# Sequence changes in a minibinder against an ApeA N-terminal domain-containing protein

The target was an ApeA N-terminal domain-containing protein from Gammaproteobacteria.

Target sequence: MTPTEVSEWSKFCKLESSYGFASFGFHPSATHGDAYRFGARYSLTADLSTVAINGRTQNTSDGYAQLMKTVMAWGVVESYFSLHNIKIGHPIQRNLHLVPHYDVVKLTSLKSKLNNQQCFKFFTELKLHVNSSHQLAISDYLANPLGSYDVSYLFSAIRHVFAHGILTPHTGKVVPKVTVRICKVLIEFFLDIVSDEFGKKVRLHSNYASI

Starting binder: DDEDDEEEEEEDAEFLSLLADEAKQYKKEIKATKDKEEKAKLKKLLKSVIKEIKDEIKDAKKKKKKSKKFKKLIAKIKSYDFKELKKVVKKVSN

This is the structural model for those sequences.
């Protein structure tokens, strides 16, 4: 089994080695090390599958693994946007730099998979523990699960609440496999975005075709 | 360990019920939808959740789950008459 790599990682490494990191046109404050940390964190996050937790059932352990993976995955998204000197968690930055990359077909599929009663129970409980901007987005989701709310707030809400030690795989009295499914669809959606965007940046390198 | 197995079996049955209800809803929406592109999107969603149901039933067979609640759920899924599930449901029913 080989590690999962972000899109165009091998080409990035060759081009970076040959032409230097500055040749990609990321923000001047970003370093070679920042890009390699992004690539490494993407790979580790994508490959995280299970955790061993003493005294827990397999379903509960899998639920915690996916909650931990969600925290890591949001960190990967932040790491990508830091290469552009963008604090992607801010509402204005999400609207400018994240939302435009939402593929309509994938977004519809994501919203459909979150359109059920146990997902509503999970996010109703989650809403109690987040700030007003996340509360607004979760309220819009609960009012119209197939509507126009920004799904990134569902993703970052999980990260926020779990990182503070409040969230469990049974949040909202759901079964752990529901928590796993919620996390998996959100993680996949957002990791795909940053992988595709990184790959596009690499393919735009003037020496991409010759390397 | 025996207590953990019973808890997981109940949780798995509940999860499988959620997936089955989702699949039934997609089938209903496909039947009601006239727009070709929307119908194709719904068929893709149905195919995805059917795969999840198959995987869950096969996992339950490996774990030899036998609870009354689980057996009732398998019978309910059989009544929905999903063609792709007939073989898997038959194997678990035996």
């Amino acid at each position: 089994m080989t590690p999962t790599e972000v899109s165009e990682w091998s080409k990035f490494c060759k081009l970076e080695s040959s032409y230097g990191f500055a040749s990609f046109g990321f923000h001047p404050s970003a370093t070679h090390g920042d890009a390699y940390r992004f690539g490494a964190r993407y790979s580790l996050t994508a490959d995280l599958s299970t955790v061993a937790i003493n005294g827990r059932t397999q379903n509960t352990s899998d639920g915690y693994a996916q909650l931990m993976k969600t925290v890591m995955a949001w960190g990967v998204v932040e790491s990508y946007f830091s290469l552009h000197n963008i604090k992607i968690g801010h509402p204005i930055q999400r609207n400018l730099h994240l939302v435009p990359h939402y593929d309509v077909v994938k977004l519809t599929s994501l919203k459909s998979k979150l359109n059920n009663q146990q997902c509503f129970k999970f996010f109703t409980e989650l809403k109690l523990h987040v700030n007003s901007s996340h509360q607004l987005a979760i309220s819009d989701y609960l009012a119209n699960p197939l509507g126009s709310y920004d799904v990134s707030y569902l993703f970052s809400a999980i990260r926020h609440v779990f990182a503070h030690g409040i969230l469990t795989p049974h949040t909202g009295k759901v079964v752990p496999k529901v928590t796993v499914r919620i996390c998996k669809v959100l993680i996949e959606f957002f990791l795909d975005i940053v992988s595709d965007e990184f790959g596009k940046k690499v393919r735009l390198h003037s020496n991409y075709a010759s390397i | 360990d025996d207590e953990d197995d019973e808890e997981e079996e109940e949780e798995d049955a509940e999860f499988l019920s959620l997936l089955a209800d989702e699949a039934k809803q997609y089938k209903k929406e496909i039947k009601a939808t006239k727009d070709k592109e929307e119908k194709a999107k719904l068929k893709k969603l149905l195919k995805s959740v059917i795969k999840e149901i198959k995987d869950e039933i096969k996992d339950a067979k490996k774990k030899k789950k036998k609870s009354k609640k689980f057996k009732k759920l398998i019978a309910k899924i059989k009544s929905y008459d999903f063609k792709e599930l007939k073989k898997v449901v038959k194997k678990v029913s035996n």

All structures and outcomes below were computed predictions of the interface, and none was checked by experiment.

## 1. Lys31Gln

Lys31, in binder helix 1, made no stable contact with the target. Its replacement by glutamine was predicted to be harmless, and the starting design remained the baseline. Gln31 also lacked a partner, which probably explained the tolerance.

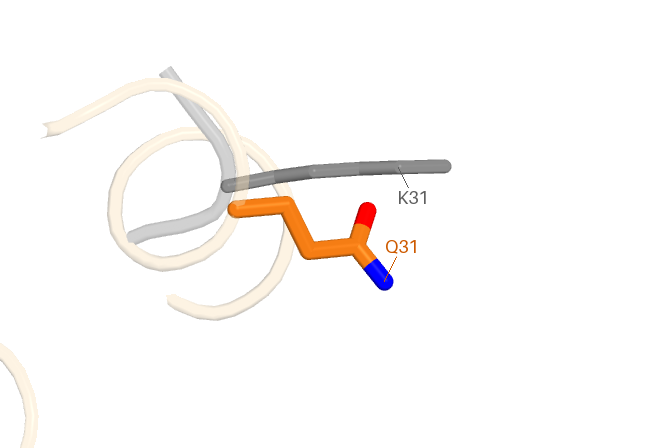
Lys31Gln, with the old side chain in gray and the new in orange; target residues, blue in close-ups, are too distant to appear. Only one of the repeated predictions is pictured each time, with dashes for its possible hydrogen bonds; the text follows the consensus of the predictions, so the two can differ.

## 2. Asp59Ile

Asp59, in binder helix 2, only grazed target Lys177. The isoleucine mutant scored below the baseline and was dropped. Ile59 made no lasting contact, and the binder shifted, gaining some contacts but losing those of its Asp4 and Glu8 with target Thr57. Removing a negative charge near the lysine may have contributed.

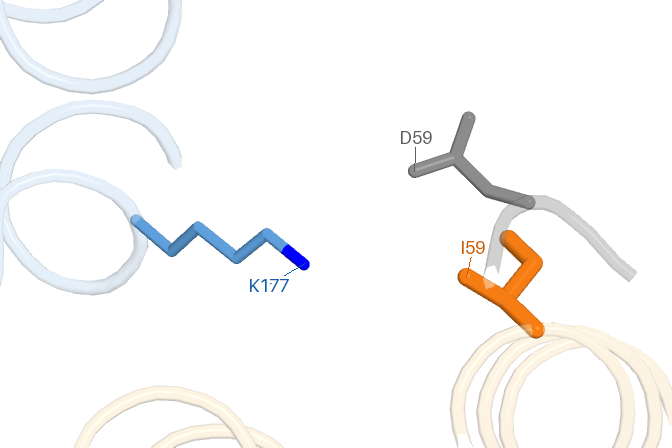
Asp59Ile beside target Lys177.

## 3. Ser48Glu

Ser48, in binder helix 2, formed a hydrogen bond with target Lys113. Predicted affinity increased with glutamate, and this mutant became the baseline. Glu48 made a salt bridge with the same lysine, suggesting that a longer, negatively charged side chain suited it better than a neutral hydroxyl.

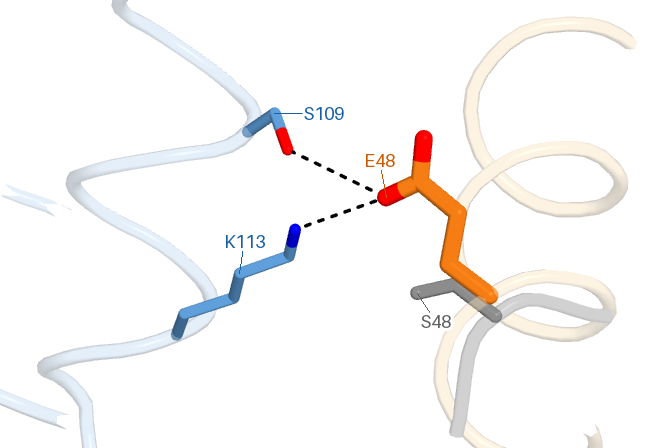
Ser48Glu with target Ser109 and Lys113.

## 4. Glu22Phe

Glu22, in binder helix 1, formed a salt bridge with target Arg181. Phenylalanine was predicted to be very harmful and was not kept. The ring lay against target Lys113, Asn115 and Asn116, but contact with these polar residues apparently could not replace the charge pair.

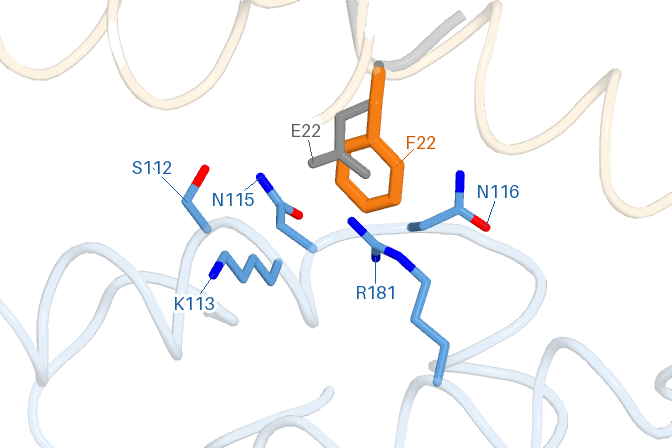
Glu22Phe among target Ser112, Lys113, Asn115, Asn116 and Arg181.

## 5. Glu56Gly

Glu56, in binder helix 2, lay along target Lys177 and formed a salt bridge with it. Predicted affinity decreased with glycine, so the baseline stood. Both interactions disappeared, and the binder's N-terminal end lost contact with target Thr57. Besides removing the charge, glycine may have made the helix less stable.

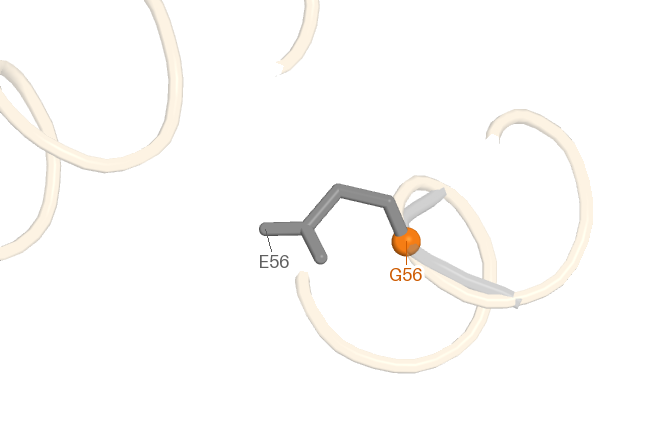
Glu56Gly, with the previous binder superimposed on the new pose and no target residue in range.

## 6. Glu9Asp

Glu9, in binder helix 1, had no consistent partner on the target. The aspartate mutant scored far below the baseline and was discarded. Asp9 had no partner either, yet the binder moved and its Glu8 lost contacts with target Thr57 and Gln58. Contacts at position 9 did not explain this; aspartate's lower helix propensity was one possible cause.

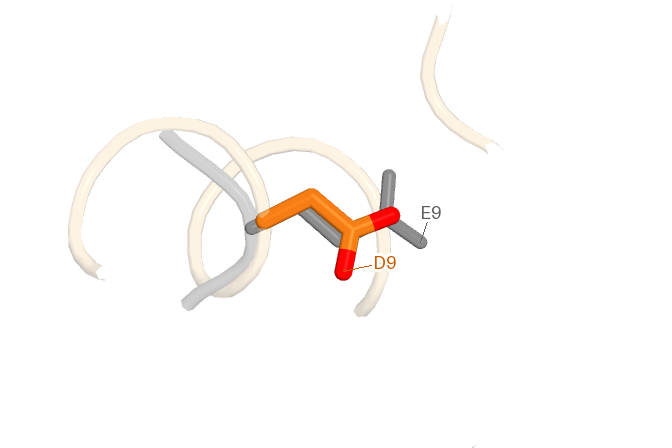
Glu9Asp, with the previous binder overlaid on the new pose and no target residue nearby.

## 7. Glu11Leu

Glu11, in binder helix 1, formed hydrogen bonds with target Asn59 and His170 and rested against Val175 and Pro176. Leucine sharply decreased predicted affinity and was rejected. The mutant could not be placed reliably on the target. A leucine side chain cannot form hydrogen bonds, so these polar links probably helped position the helix.

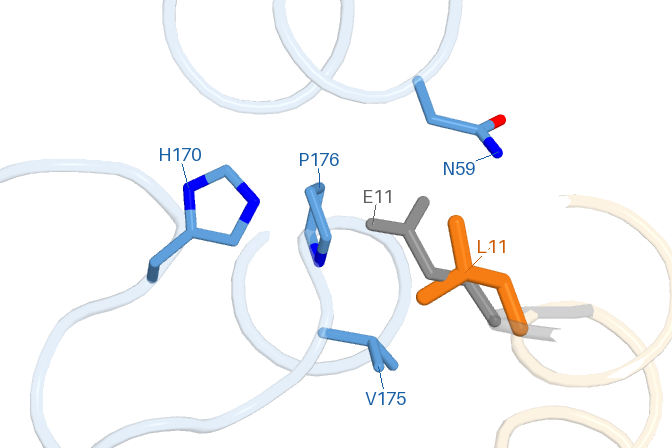
Glu11Leu with target Asn59, His170, Val175 and Pro176.

## 8. Phe15Ala

Phe15, in binder helix 1, sat against target Lys177, Val178 and Arg181. Alanine was predicted to be strongly harmful, and phenylalanine was retained. Ala15 only brushed Lys177, and the binder repositioned, bringing its Leu18 against Val178 and Arg181. A methyl group was probably too small to cover the valine and the aliphatic stems of the two basic residues.

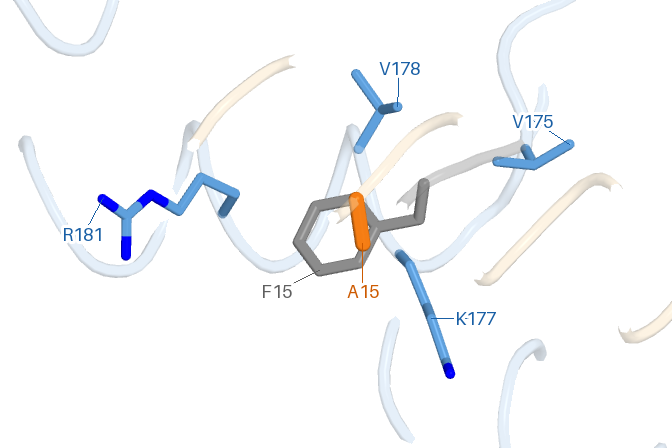
Phe15Ala with target Val175, Lys177, Val178 and Arg181.

## 9. Asp21Ser

Asp21, in binder helix 1, made no persistent target contact. The serine mutant scored far below the baseline and was not carried forward. No dependable binding arrangement emerged. The contacts offered no explanation, although reduced attraction to this positively charged site was conceivable.

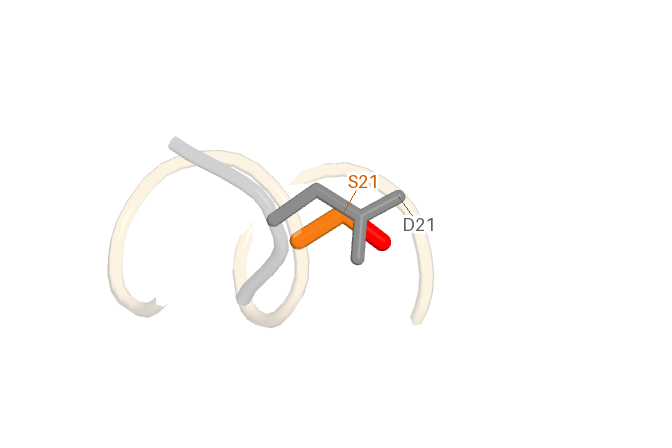
Asp21Ser, with no target residue near enough to show.

## 10. Asp4Asn + Asp59Asn

In the current baseline, binder Asp4 in helix 1 touched target Thr57, and binder Asp59 formed a salt bridge with target Lys177. Changing both to asparagine greatly decreased predicted affinity, and neither change was kept. Neither amide held a target contact, and the binder shifted, breaking the bonds from its Glu8 to the backbone of target Gln58 and Asn59. Lost charge was a plausible cause, but the two effects could not be separated.

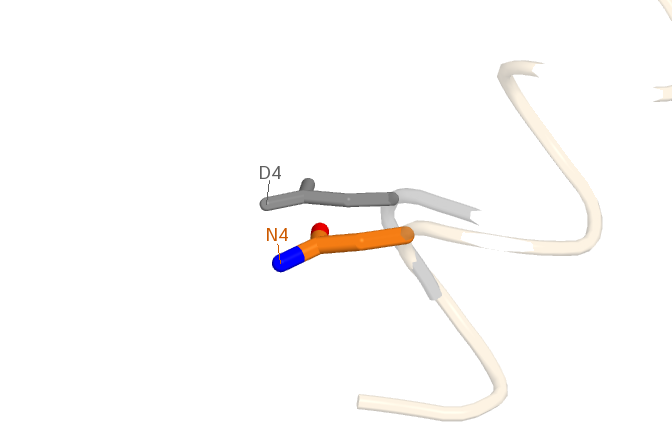
Asp4Asn, with the previous binder superimposed on the new pose and no target residue within range.

## 11. Asp4Lys + Gln25Arg

Binder Asp4 rested on target Thr57, while Gln25, further along binder helix 1, had no stable partner. Together the changes were predicted to be helpful, and both joined Glu48 in the baseline.

Lys4 still touched Thr57. Arg25 lay against target Asn115 and formed hydrogen bonds to the backbone of Ser112 and Asn115, while binder Tyr26 replaced binder Leu45 against Ser112. Arginine's reach and multiple hydrogen-bond donors suit backbone carbonyls and may have helped, but neither change was tested alone.

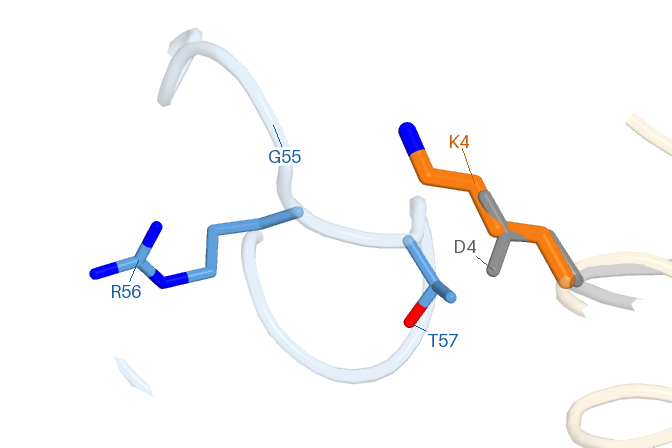
Asp4Lys with target Gly55, Arg56 and Thr57.

## 12. Leu19Phe + Glu22Lys

Both residues of binder helix 1 engaged target Arg181, Leu19 by packing and Glu22 through its salt bridge. The double mutant scored far below the baseline and was dropped. Its position on the target was uncertain. Lysine may have repelled the arginine, the larger ring may have crowded it, or both.

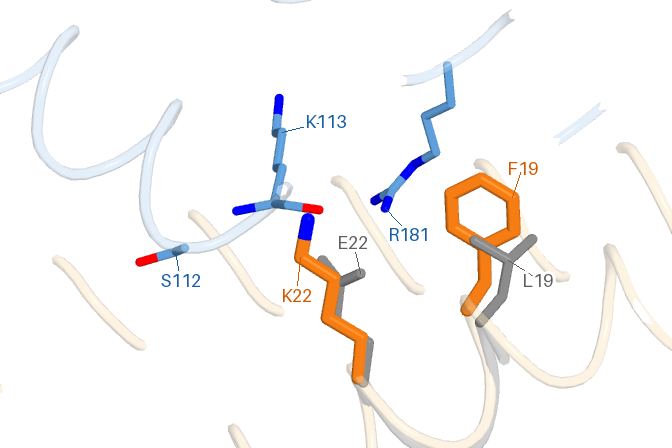
Leu19Phe + Glu22Lys overlaid on the earlier pose, with target Ser112, Lys113 and Arg181.

## 13. Asp12Asn

Asp12, in binder helix 1, made a hydrogen bond to target Asn59 and a salt bridge to target Lys177. Predicted affinity was essentially unchanged with asparagine, and the baseline kept aspartate. Asn12 formed hydrogen bonds with both partners, suggesting that a neutral polar group was sufficient here.

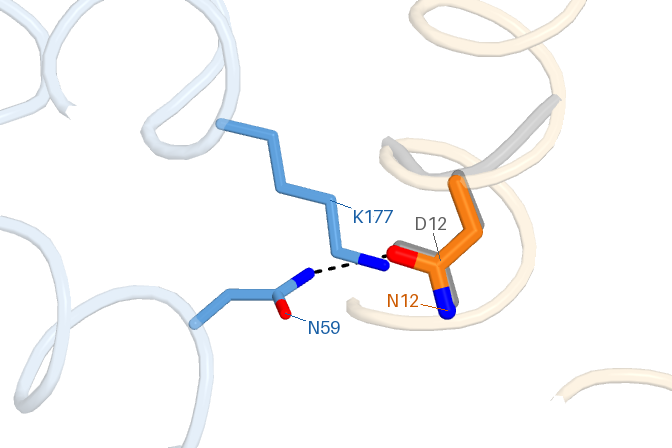
Asp12Asn with target Asn59 and Lys177.

## 14. Glu22Gln + Val49Ile

Binder Glu22 paired with target Arg181, which Val49 in binder helix 2 contacted only lightly. The combination was predicted to be harmful and was not adopted. Ile49 remained marginal. Gln22 lost the salt bridge and bonded to the backbone of target Ser112, while binder Arg25 lost its own bond there. The missing charge fitted the earlier results at position 22, though an effect of isoleucine could not be excluded.

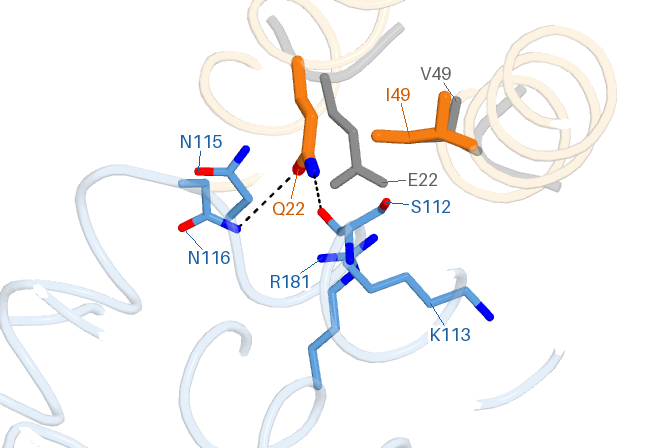
Glu22Gln + Val49Ile with target Ser112, Lys113, Asn115, Asn116 and Arg181.

## 15. Glu48Asp + Glu56Trp

Binder Glu48 and Glu56 formed salt bridges with target Lys113 and Lys177, respectively. This mutant scored below the baseline, so both glutamates stayed. The shorter Asp48 scarcely reached Lys113, and Trp56 lay against Lys177 without a charge to pair with it. Binder Arg25 also lost contacts. The two missing salt bridges were a likely cause, in unknown proportions.

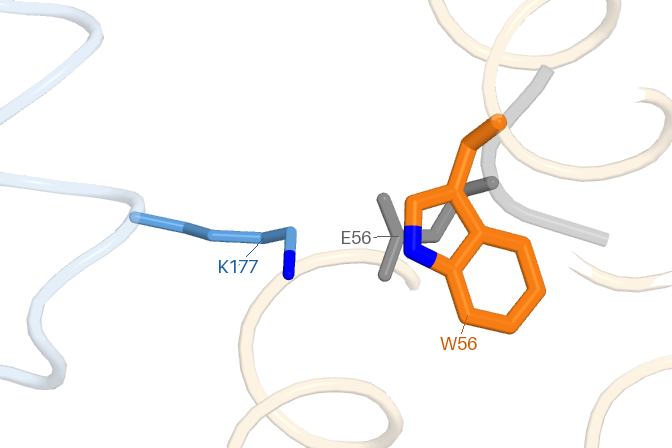
Glu56Trp beside target Lys177.

## 16. Glu22Arg

This change reversed the charge of binder Glu22, the salt-bridge partner of target Arg181. Predicted affinity decreased steeply, and the baseline was retained. No reliable placement was obtained. Repulsion from Arg181 and nearby target Lys113 probably compounded the loss of the bridge, in keeping with every other mutant that removed this acid.

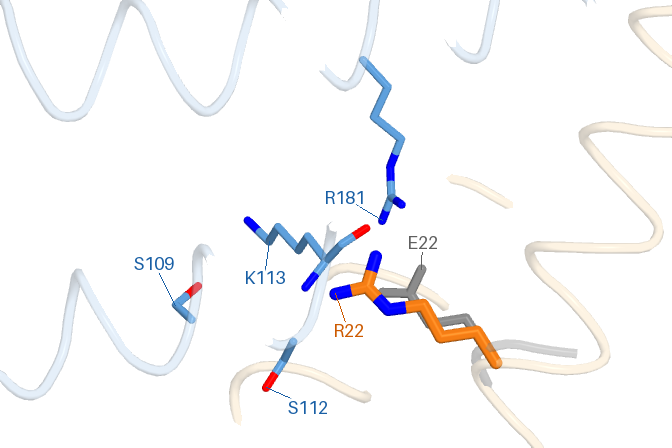
Glu22Arg overlaid on the earlier pose, with target Ser109, Ser112, Lys113 and Arg181.

## Final design and target preferences

The best design carried Asp4Lys + Gln25Arg + Ser48Glu. It scored far above the starting binder, and its interface was predicted with confidence.

Final binder: DDEKDEEEEEEDAEFLSLLADEAKRYKKEIKATKDKEEKAKLKKLLKEVIKEIKDEIKDAKKKKKKSKKFKKLIAKIKSYDFKELKKVVKKVSN

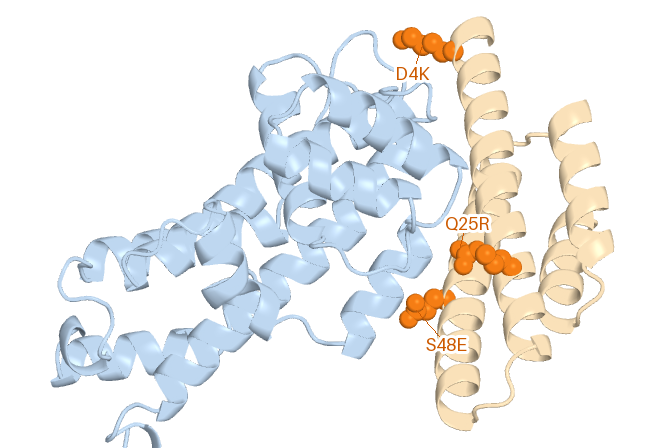
The final complex, with the target in pale blue, the binder in pale orange and the changed side chains as orange spheres.

The predictions favored acidic side chains around a hydrophobic contact. Binder glutamates at 22, 48 and 56 paired with target Arg181, Lys113 and Lys177, respectively, while the binder's bulky Phe15 covered target Lys177, Val178 and Arg181. Binder Glu52 also paired with Arg181 but was never varied.

Polar contacts extended this core. Binder position 11 favored hydrogen-bonding glutamate over leucine, position 12 accepted aspartate or asparagine, and Arg25, favored together with Lys4, reached the target backbone. Binder Glu8 was not changed, but its contacts with target Thr57 and Gln58 were lost in several lower-scoring mutants.

The predictions argued against neutralizing or reversing the charge at binder position 22, removing the acid at 56 or 59, and shrinking Phe15 to alanine. They also disfavored Glu9Asp and Asp21Ser, so a position without stable target contacts was not necessarily free to change.